The nanobody in this design run covers a patch made of an exposed strand, the loop that follows it and the face of a neighboring helix. Its target is a UPF0033 domain-containing protein, possibly just one domain of it.

Target sequence: MTKYSLDVTGEICPYPLMLTKQKMGTLTTGDQLVVMVDYAKSVEDIPRWAKEEGHSVVAISEVGGTQWEIVLEKV

Starting nanobody: QVQLVESGGGLVQAGGSLRLSCAASGRPFSRLLMGWFRQAPGKERESVAAINKNGSSTHYADSVKGRFTISRDNSKNTVYLQMNSLKPEDTAVYYCAADYGVNVAELGGYIYWGQGTQVTVSS

Backbone model:
């Protein structure tokens, strides 16, 4: 299990979700991805996509008023 | 949406030097973690060096420390690999790679890749 980061702060639709999909495709089962976003809709879209694909949403954390970290696990 | 084109490969004698360049286009280069990887025939691709988006942090494989230097010029959207004191075991296809990761020690998971440039070190 390895933990990777994806800093997509400063990006808006469709890039945060699109880049999350691309990065998850490079990972192996059991790896985790910390997605850093500052686009509020990503906090809804990324976990929804991950669950639909069968991945785990490990955590969602607010890092100040307009920034979040979403931790995904590749299943 | 990020395109990477390597150049500078070739044939060189052991003990010699080469400088590889990788030109990036598409997305803002200044937001990207950049890395160099290599793959010799019959071997797995391995990380060689990495540099974070502003150049403040670098990582090197043990086999190249002290001999190779990664650098970047954000005004030219280019990352470089200066390879000194080359050895026959450095012979490989060298790939430029880019990612939105934060830590130079993240040795896998790169999203964008170049086509590769051949480096051959003769004894």
């Amino acid at each position: 299990m390895t933990k990777y980061s994806l800093d997509v702060t400063g990006e808006i639709c469709p890039y945060p979700l699109m880049l999350t999909k691309q990065k998850m495709g490079t990972l192996t089962t059991g790896d985790q991805l910390v997605v850093m976003v500052d686009y509020a809709k990503s906090v809804e879209d990324i976990p929804r996509w991950a669950k639909e694909e069968g991945h785990s949403v490990v955590a969602i954390s607010e890092v100040g008023g307009t920034q979040w970290e979403i931790v995904l696990e590749k299943v | 949406q990020v395109q990477l084109v390597e150049s500078g490969g070739g044939l060189v004698q052991a003990g010699g030097s080469l400088r590889l360049s990788c030109a990036a286009s598409g997305r803002p280069f200044s937001r990207l973690l950049m890395g160099w990887f290599r793959q010799a025939p019959g071997k797995e691709r391995e990380s060689v060096a990495a540099i974070n988006k502003n150049g403040s942090s670098t990582h090197y494989a043990d086999s190249v420390k002290g001999r190779f230097t990664i650098s970047r010029d954000n005004s030219k959207n280019t990352v470089y690999l200066q390879m000194n004191s080359l050895k026959p075991e450095d012979t490989a296809v060298y790939y430029c790679a880019a990612d939105y990761g934060v830590n130079v020690a993240e040795l896998g998971g790169y999203i964008y890749w170049g086509q590769g440039t051949q480096v051959t070190v003769s004894s």

On the target, the strand includes Y4 to D7, the loop carries T9 and E11, and the helix presents Y15, L19, Q22, K23 and T26. Numbering runs sequentially along each chain, with no antibody scheme, and every mutation is in the binder. All structures and binding effects here are computed predictions, and none has been measured.

## Round 1: G101Q+Y112R

Both positions are in CDR3, where G101 grazes the target's S5 and Y112 brushes L19 and Q22. In our computational screen, G101Q+Y112R is predicted to weaken binding sharply. The variant has no reliable docked structure, so we cannot tell which mutation is responsible.

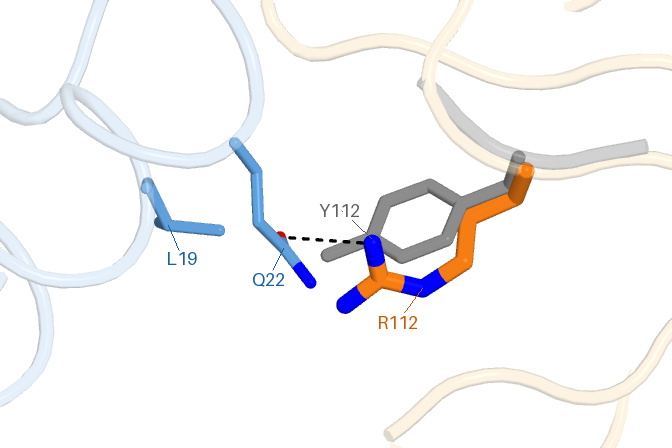
Y112R beside the target's L19 and Q22, with the old side chain in gray, the new one in orange and target residues in blue. In every panel, a dashed line is a polar contact in that particular model; the discussion ignores those that don't recur across predictions.

## Round 2: G101R+G109N

G101 again sits by S5, while the backbone of G109, further along CDR3, hydrogen bonds to the target's K23 and T26. This variant has lower predicted affinity than the best design so far. N109 adds a hydrogen bond and packing with Y4, but R101 puts a positive charge near K23, a plausible source of repulsion. The binder's D99 and I111 also lose some packing against the helix.

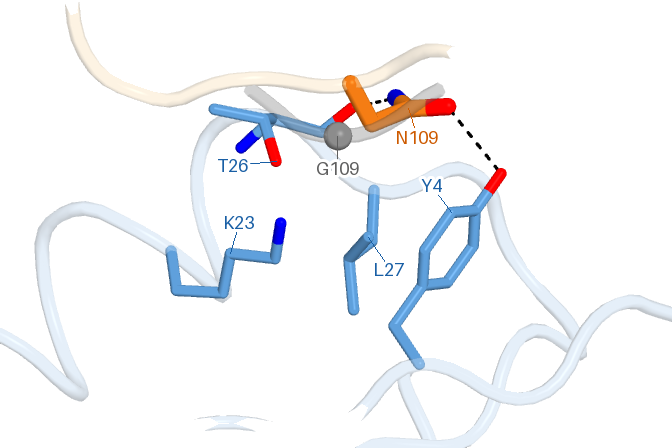
G109N with the target's Y4, K23, T26 and L27.

## Round 3: R27L+D99S

R27 in CDR1 forms a salt bridge with the target's E11 and rests on Y15, while D99 in CDR3 pairs with K23. R27L+D99S is predicted to make a much poorer binder. No convincing complex emerges, perhaps because neutral side chains cannot replace either charge pairing.

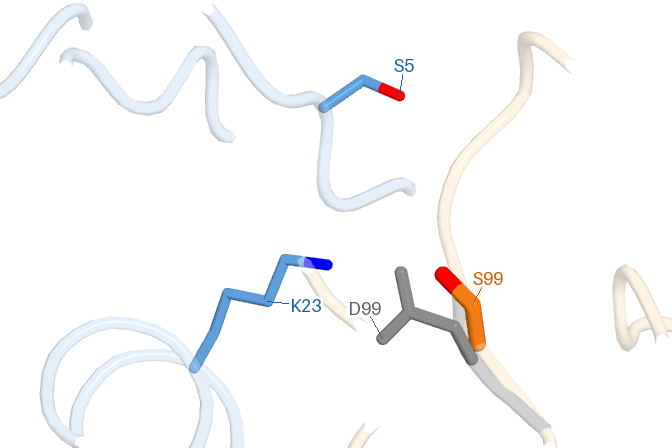
D99S near the target's S5 and K23, with the variant laid onto the earlier design's pose.

## Round 4: R31L+E106S

R31 in CDR1 pairs with the target's E11 and hydrogen bonds to the backbone of T9. E106 in CDR3 lies against Y4 and S5, bonding to both the backbone and side chain of S5. The screen predicts a large loss of binding and cannot place the variant with confidence. Leucine's side chain cannot hydrogen bond and serine has little reach, so either could be at fault.

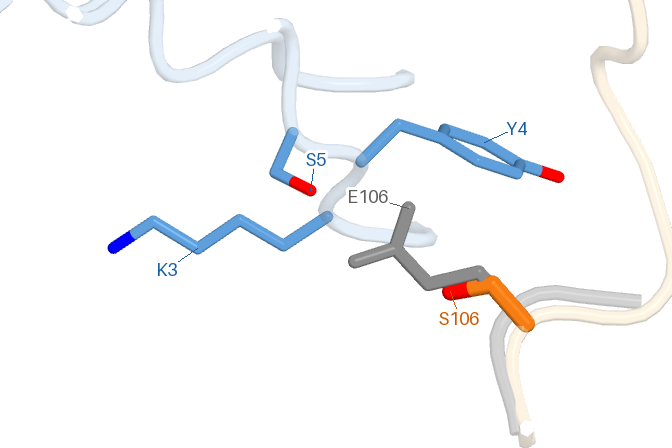
E106S by the target's K3, Y4 and S5.

## Round 5: R31K+N103D

Here R31, the partner of T9 and E11, changes along with CDR3's N103, which only skims the target's S5. Predicted affinity is similar, so the starting design stays. K31 keeps the E11 salt bridge without the T9 bond, suggesting that this bond is dispensable here. D103 remains peripheral, and the binder's V102 shifts its packing from S5 to D7.

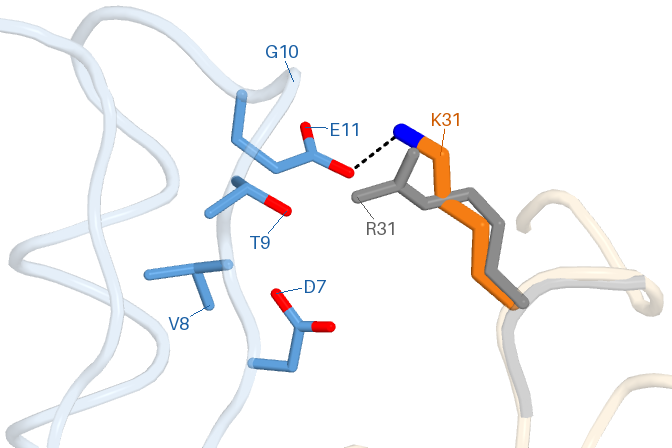
R31K alongside the target's residues D7 through E11.

## Round 6: G101E

This time the glycine grazing the target's S5 changes alone. Against the best design so far, G101E is expected to bind far less well. Its placement is uncertain, even though the target's K23 offers an opposite charge nearby. With glutamine and arginine also appearing in poorer variants, a shortage of room is a reasonable guess.

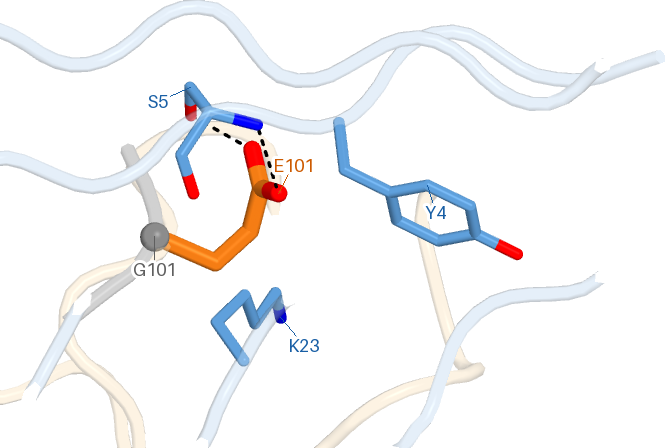
G101E with the target's Y4, S5 and K23.

## Round 7: Y100F

Y100 in CDR3 nestles against the target's L6 and L19 and makes a backbone-to-backbone hydrogen bond with D7. In the screen, removing its hydroxyl is predicted to weaken binding. F100 retains the same packing and backbone bond, so the contacts do not explain the drop.

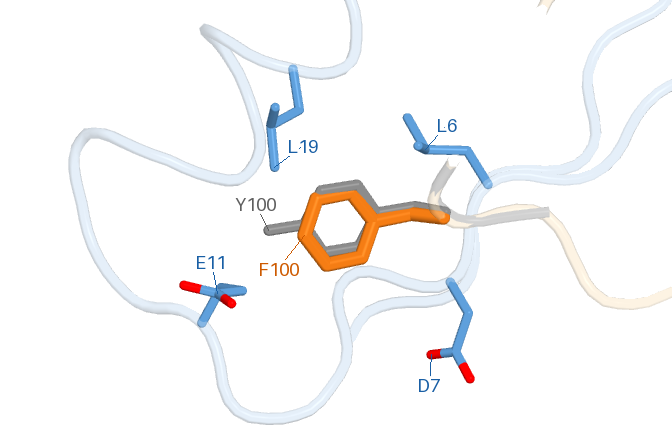
Y100F among the target's L6, D7, E11 and L19.

## Round 8: Y100T

The same tyrosine, seated on L6 and L19, now becomes threonine. Modelled affinity is much lower, and no dependable binding geometry is found. A short, polar side chain probably covers the target's leucines poorly.

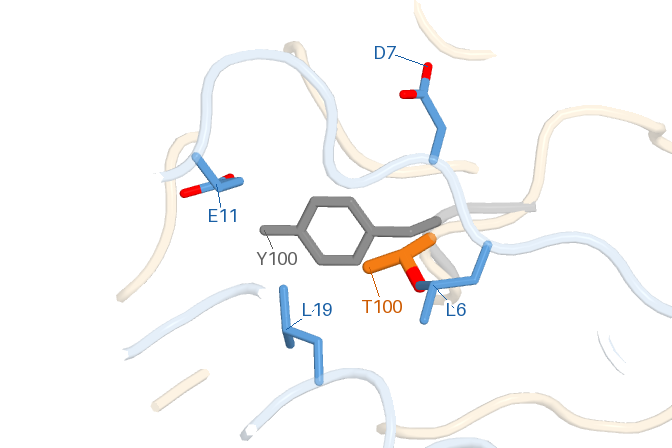
Y100T with the target's L6, D7, E11 and L19.

## Round 9: R27Y+Y112A

R27 contacts the target's E11 and Y15, while Y112 lightly touches L19 and Q22. The pair is predicted to leave a far poorer binder, again without a trustworthy complex. Losing the charge at 27 or the ring at 112 could each contribute.

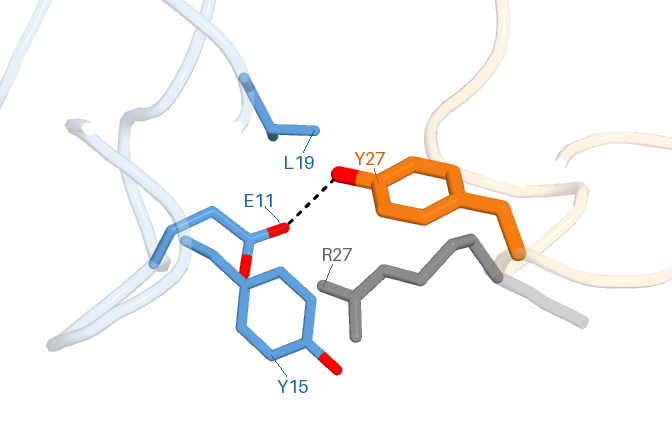
R27Y near the target's E11, Y15 and L19.

## Round 10: Y112W

Y112, with its glancing contact to L19 and Q22, is now the only residue changed. Our screen predicts that Y112W strengthens binding, and it becomes the best design so far. W112 packs against L19, probably because the larger ring reaches hydrophobic surface that tyrosine only brushed. Elsewhere, the binder's R31 gains a hydrogen bond to the D7 backbone, and Y100 gains one to E11.

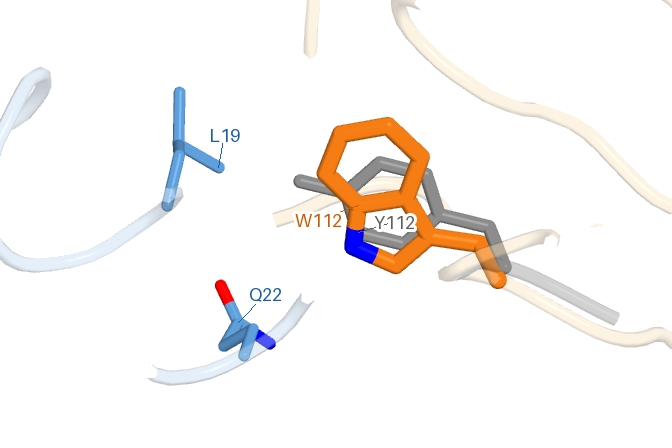
Y112W beside the target's L19 and Q22.

## Round 11: V102L

V102 in CDR3 hydrogen bonds through its backbone to the target's S5 and leans on S5 and M36. Predicted affinity is about level with the W112 design, so valine stays. Leucine keeps these contacts, suggesting either aliphatic side chain will do. The binder's R31 and Y100 gain contacts with D7, while R27 lets go of Y15 and G109 of T26.

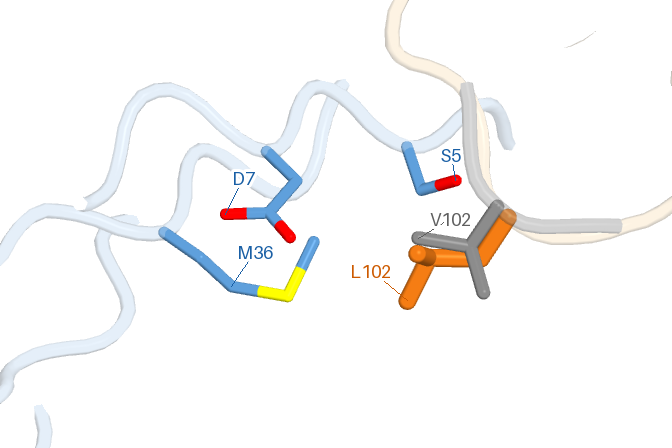
V102L with the target's S5, D7 and M36.

## Round 12: R27N

R27, which pairs with the target's E11 and lies on Y15, changes alone. Against the best design so far, R27N is predicted to bind much more weakly. Asparagine loses both contacts and merely grazes L19. Arginine's charge and reach appear to matter, consistent with the earlier variants carrying leucine or tyrosine here.

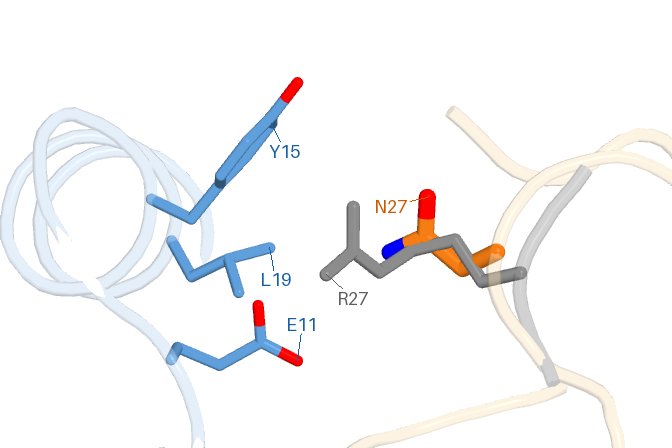
R27N near the target's E11, Y15 and L19.

## Round 13: G101A+I111L

G101 skims the target's S5, and I111 in CDR3 sits against Q22 and K23. The screen predicts stronger binding, and both mutations are carried forward. L111 keeps the helix packing and adds a backbone hydrogen bond to Q22, while A101 lightly touches S5 and K23. The binder's Y100 gains packing with D7, and G109 loses its T26 bond. Leucine may seat the loop better and alanine may stiffen it, but their effects cannot be separated.

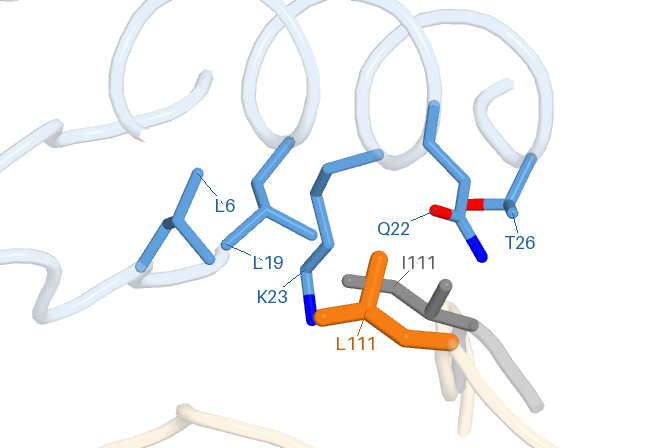
I111L with the target's L6, L19, Q22, K23 and T26.

## Round 14: S56D

S56 in CDR2 has no lasting contact with the target. The variant's computed affinity is similar to that of the best design so far, and it is not kept. D56 also stays clear of the target, which likely explains the indifference.

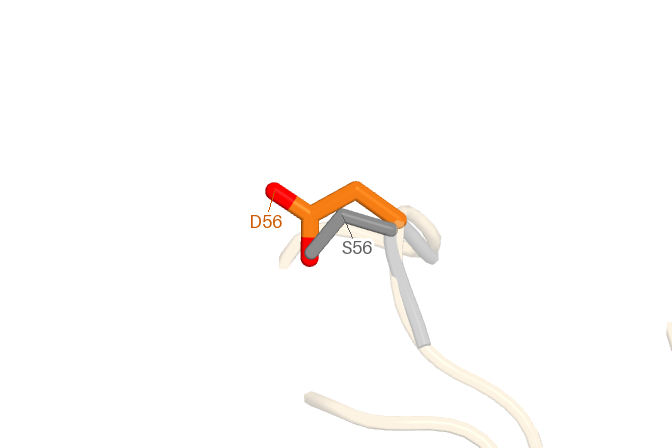
S56D, with no target residue close enough to be drawn.

## Round 15: E106T+G109W

E106 holds the target's Y4 and S5, and G109 bonds through its backbone to K23. Together these mutations are predicted to make a much poorer binder. W109 keeps the K23 bond and reaches T26, but T106 loses the S5 bonds and only brushes Y4. New contacts from the binder's K53 to D7 and from Y100 to V8 and E11 apparently cannot compensate.

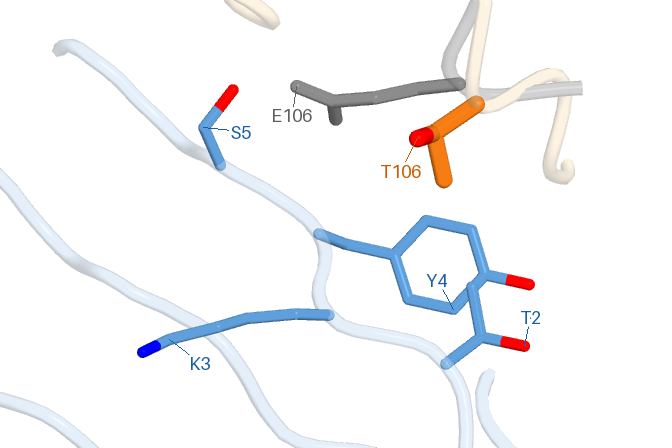
E106T by the target's T2, K3, Y4 and S5.

## Round 16: V104L+G109P

V104 in CDR3 makes no steady target contact, while G109 has its backbone bond to K23. The screen predicts a steep fall in binding. L104 stays off the target, and P109 keeps the bond while packing against Y4, T26 and L27. The richer contacts do not explain the loss, though proline may strain a loop shaped around glycine.

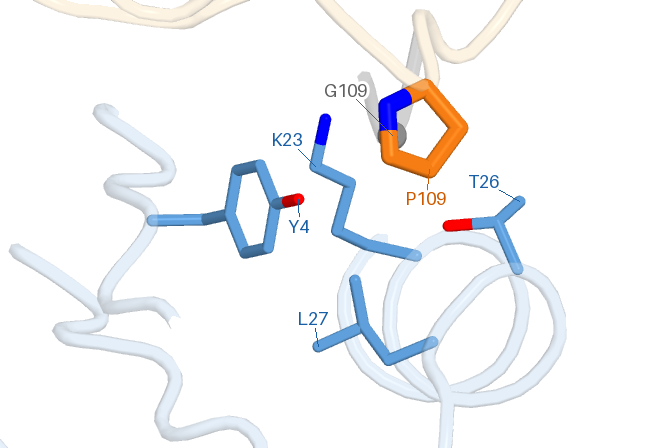
G109P among the target's Y4, K23, T26 and L27.

## Round 17: G108T+Y110R

These CDR3 residues touch the target only lightly, G108 at Y4 and K23, and Y110 at K23 and T26. Predicted affinity is far lower than for the best design so far. T108 still grazes Y4, R110 settles against T26, and the binder's R31 loses its D7 backbone bond. The cause is unclear, but replacing glycine or adding positive charge near K23 could be costly.

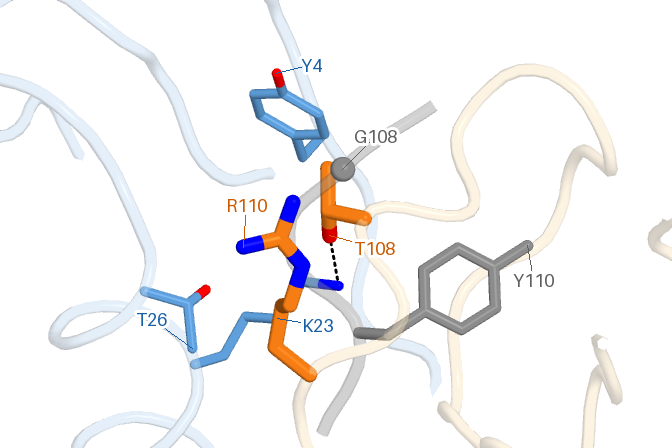
G108T+Y110R with the target's Y4, K23 and T26.

## Round 18: R27S+R31H

Both CDR1 arginines pair with the target's E11, and R31 also bonds to the backbones of D7 and T9. R27S+R31H is predicted to leave a poorer binder. Neither replacement holds a steady contact, which probably loosens the grip on the target's loop. The contacts do not reveal why the penalty is milder than for R27N alone.

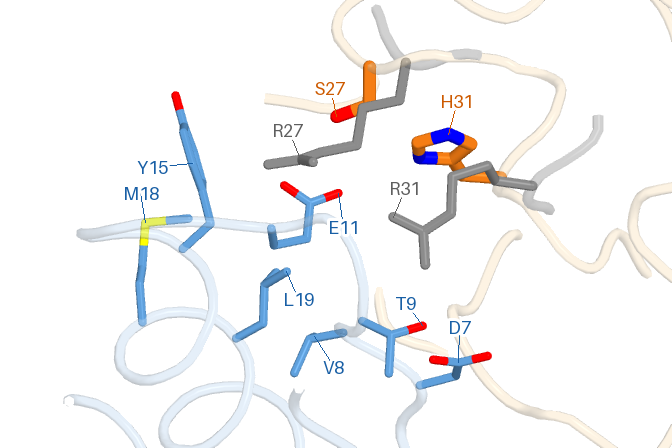
R27S+R31H near the target's D7, V8, T9, E11, Y15, M18 and L19.

## Round 19: S56D+Y100L

S56 is away from the target, while Y100 packs against L6, D7 and L19 and hydrogen bonds to E11 and the D7 backbone. Our screen predicts stronger binding, and both mutations are kept. D56 still touches nothing and was neutral alone, so Y100L is the likelier cause.

L100 retains only the L6 packing and D7 backbone bond, and the binder's R31 loses its D7 bond and E11 salt bridge. The contacts therefore do not explain the gain. Leucine may fit better than a ring while offering more hydrophobic surface than threonine, although phenylalanine and threonine were tried in an earlier background.

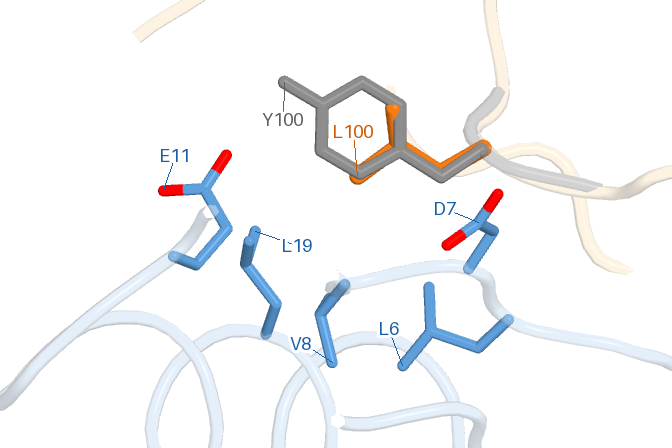
Y100L with the target's L6, D7, V8, E11 and L19.

## The final design

The best design overall carries S56D+Y100L+G101A+I111L+Y112W. It is predicted to bind far better than the start, with a confidently modelled interface.

Final sequence: QVQLVESGGGLVQAGGSLRLSCAASGRPFSRLLMGWFRQAPGKERESVAAINKNGDSTHYADSVKGRFTISRDNSKNTVYLQMNSLKPEDTAVYYCAADLAVNVAELGGYLWWGQGTQVTVSS

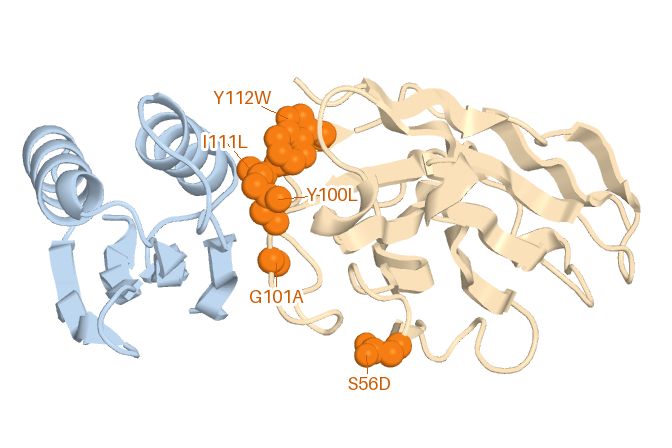
The whole final complex, with the target in pale blue, the binder in pale orange and side chains that differ from the start as orange spheres.

## What this target wants

Along the target's strand, the predictions favor a CDR3 that hydrogen bonds through its backbone, from position 100 to D7 and from 102 to S5. Leucine at 100 covers L6, valine or leucine at 102 covers M36, and glutamate at 106 holds Y4 and S5. On the helix, they favor tryptophan at 112 against L19, while leucine at 111 against Q22 and K23 does well in combination with alanine at 101.

The favored designs also match the target's charges, with binder R27 facing E11 and D99 facing K23, though D99 was never changed alone. Arginine or lysine appears to serve at 31.

The predictions argue against neutralizing R27, putting phenylalanine or threonine at 100, or placing a long side chain at 101. Variants that shorten E106, replace the glycines at 108 and 109, or add positive charge near K23 also fare poorly, although that evidence comes from paired mutations.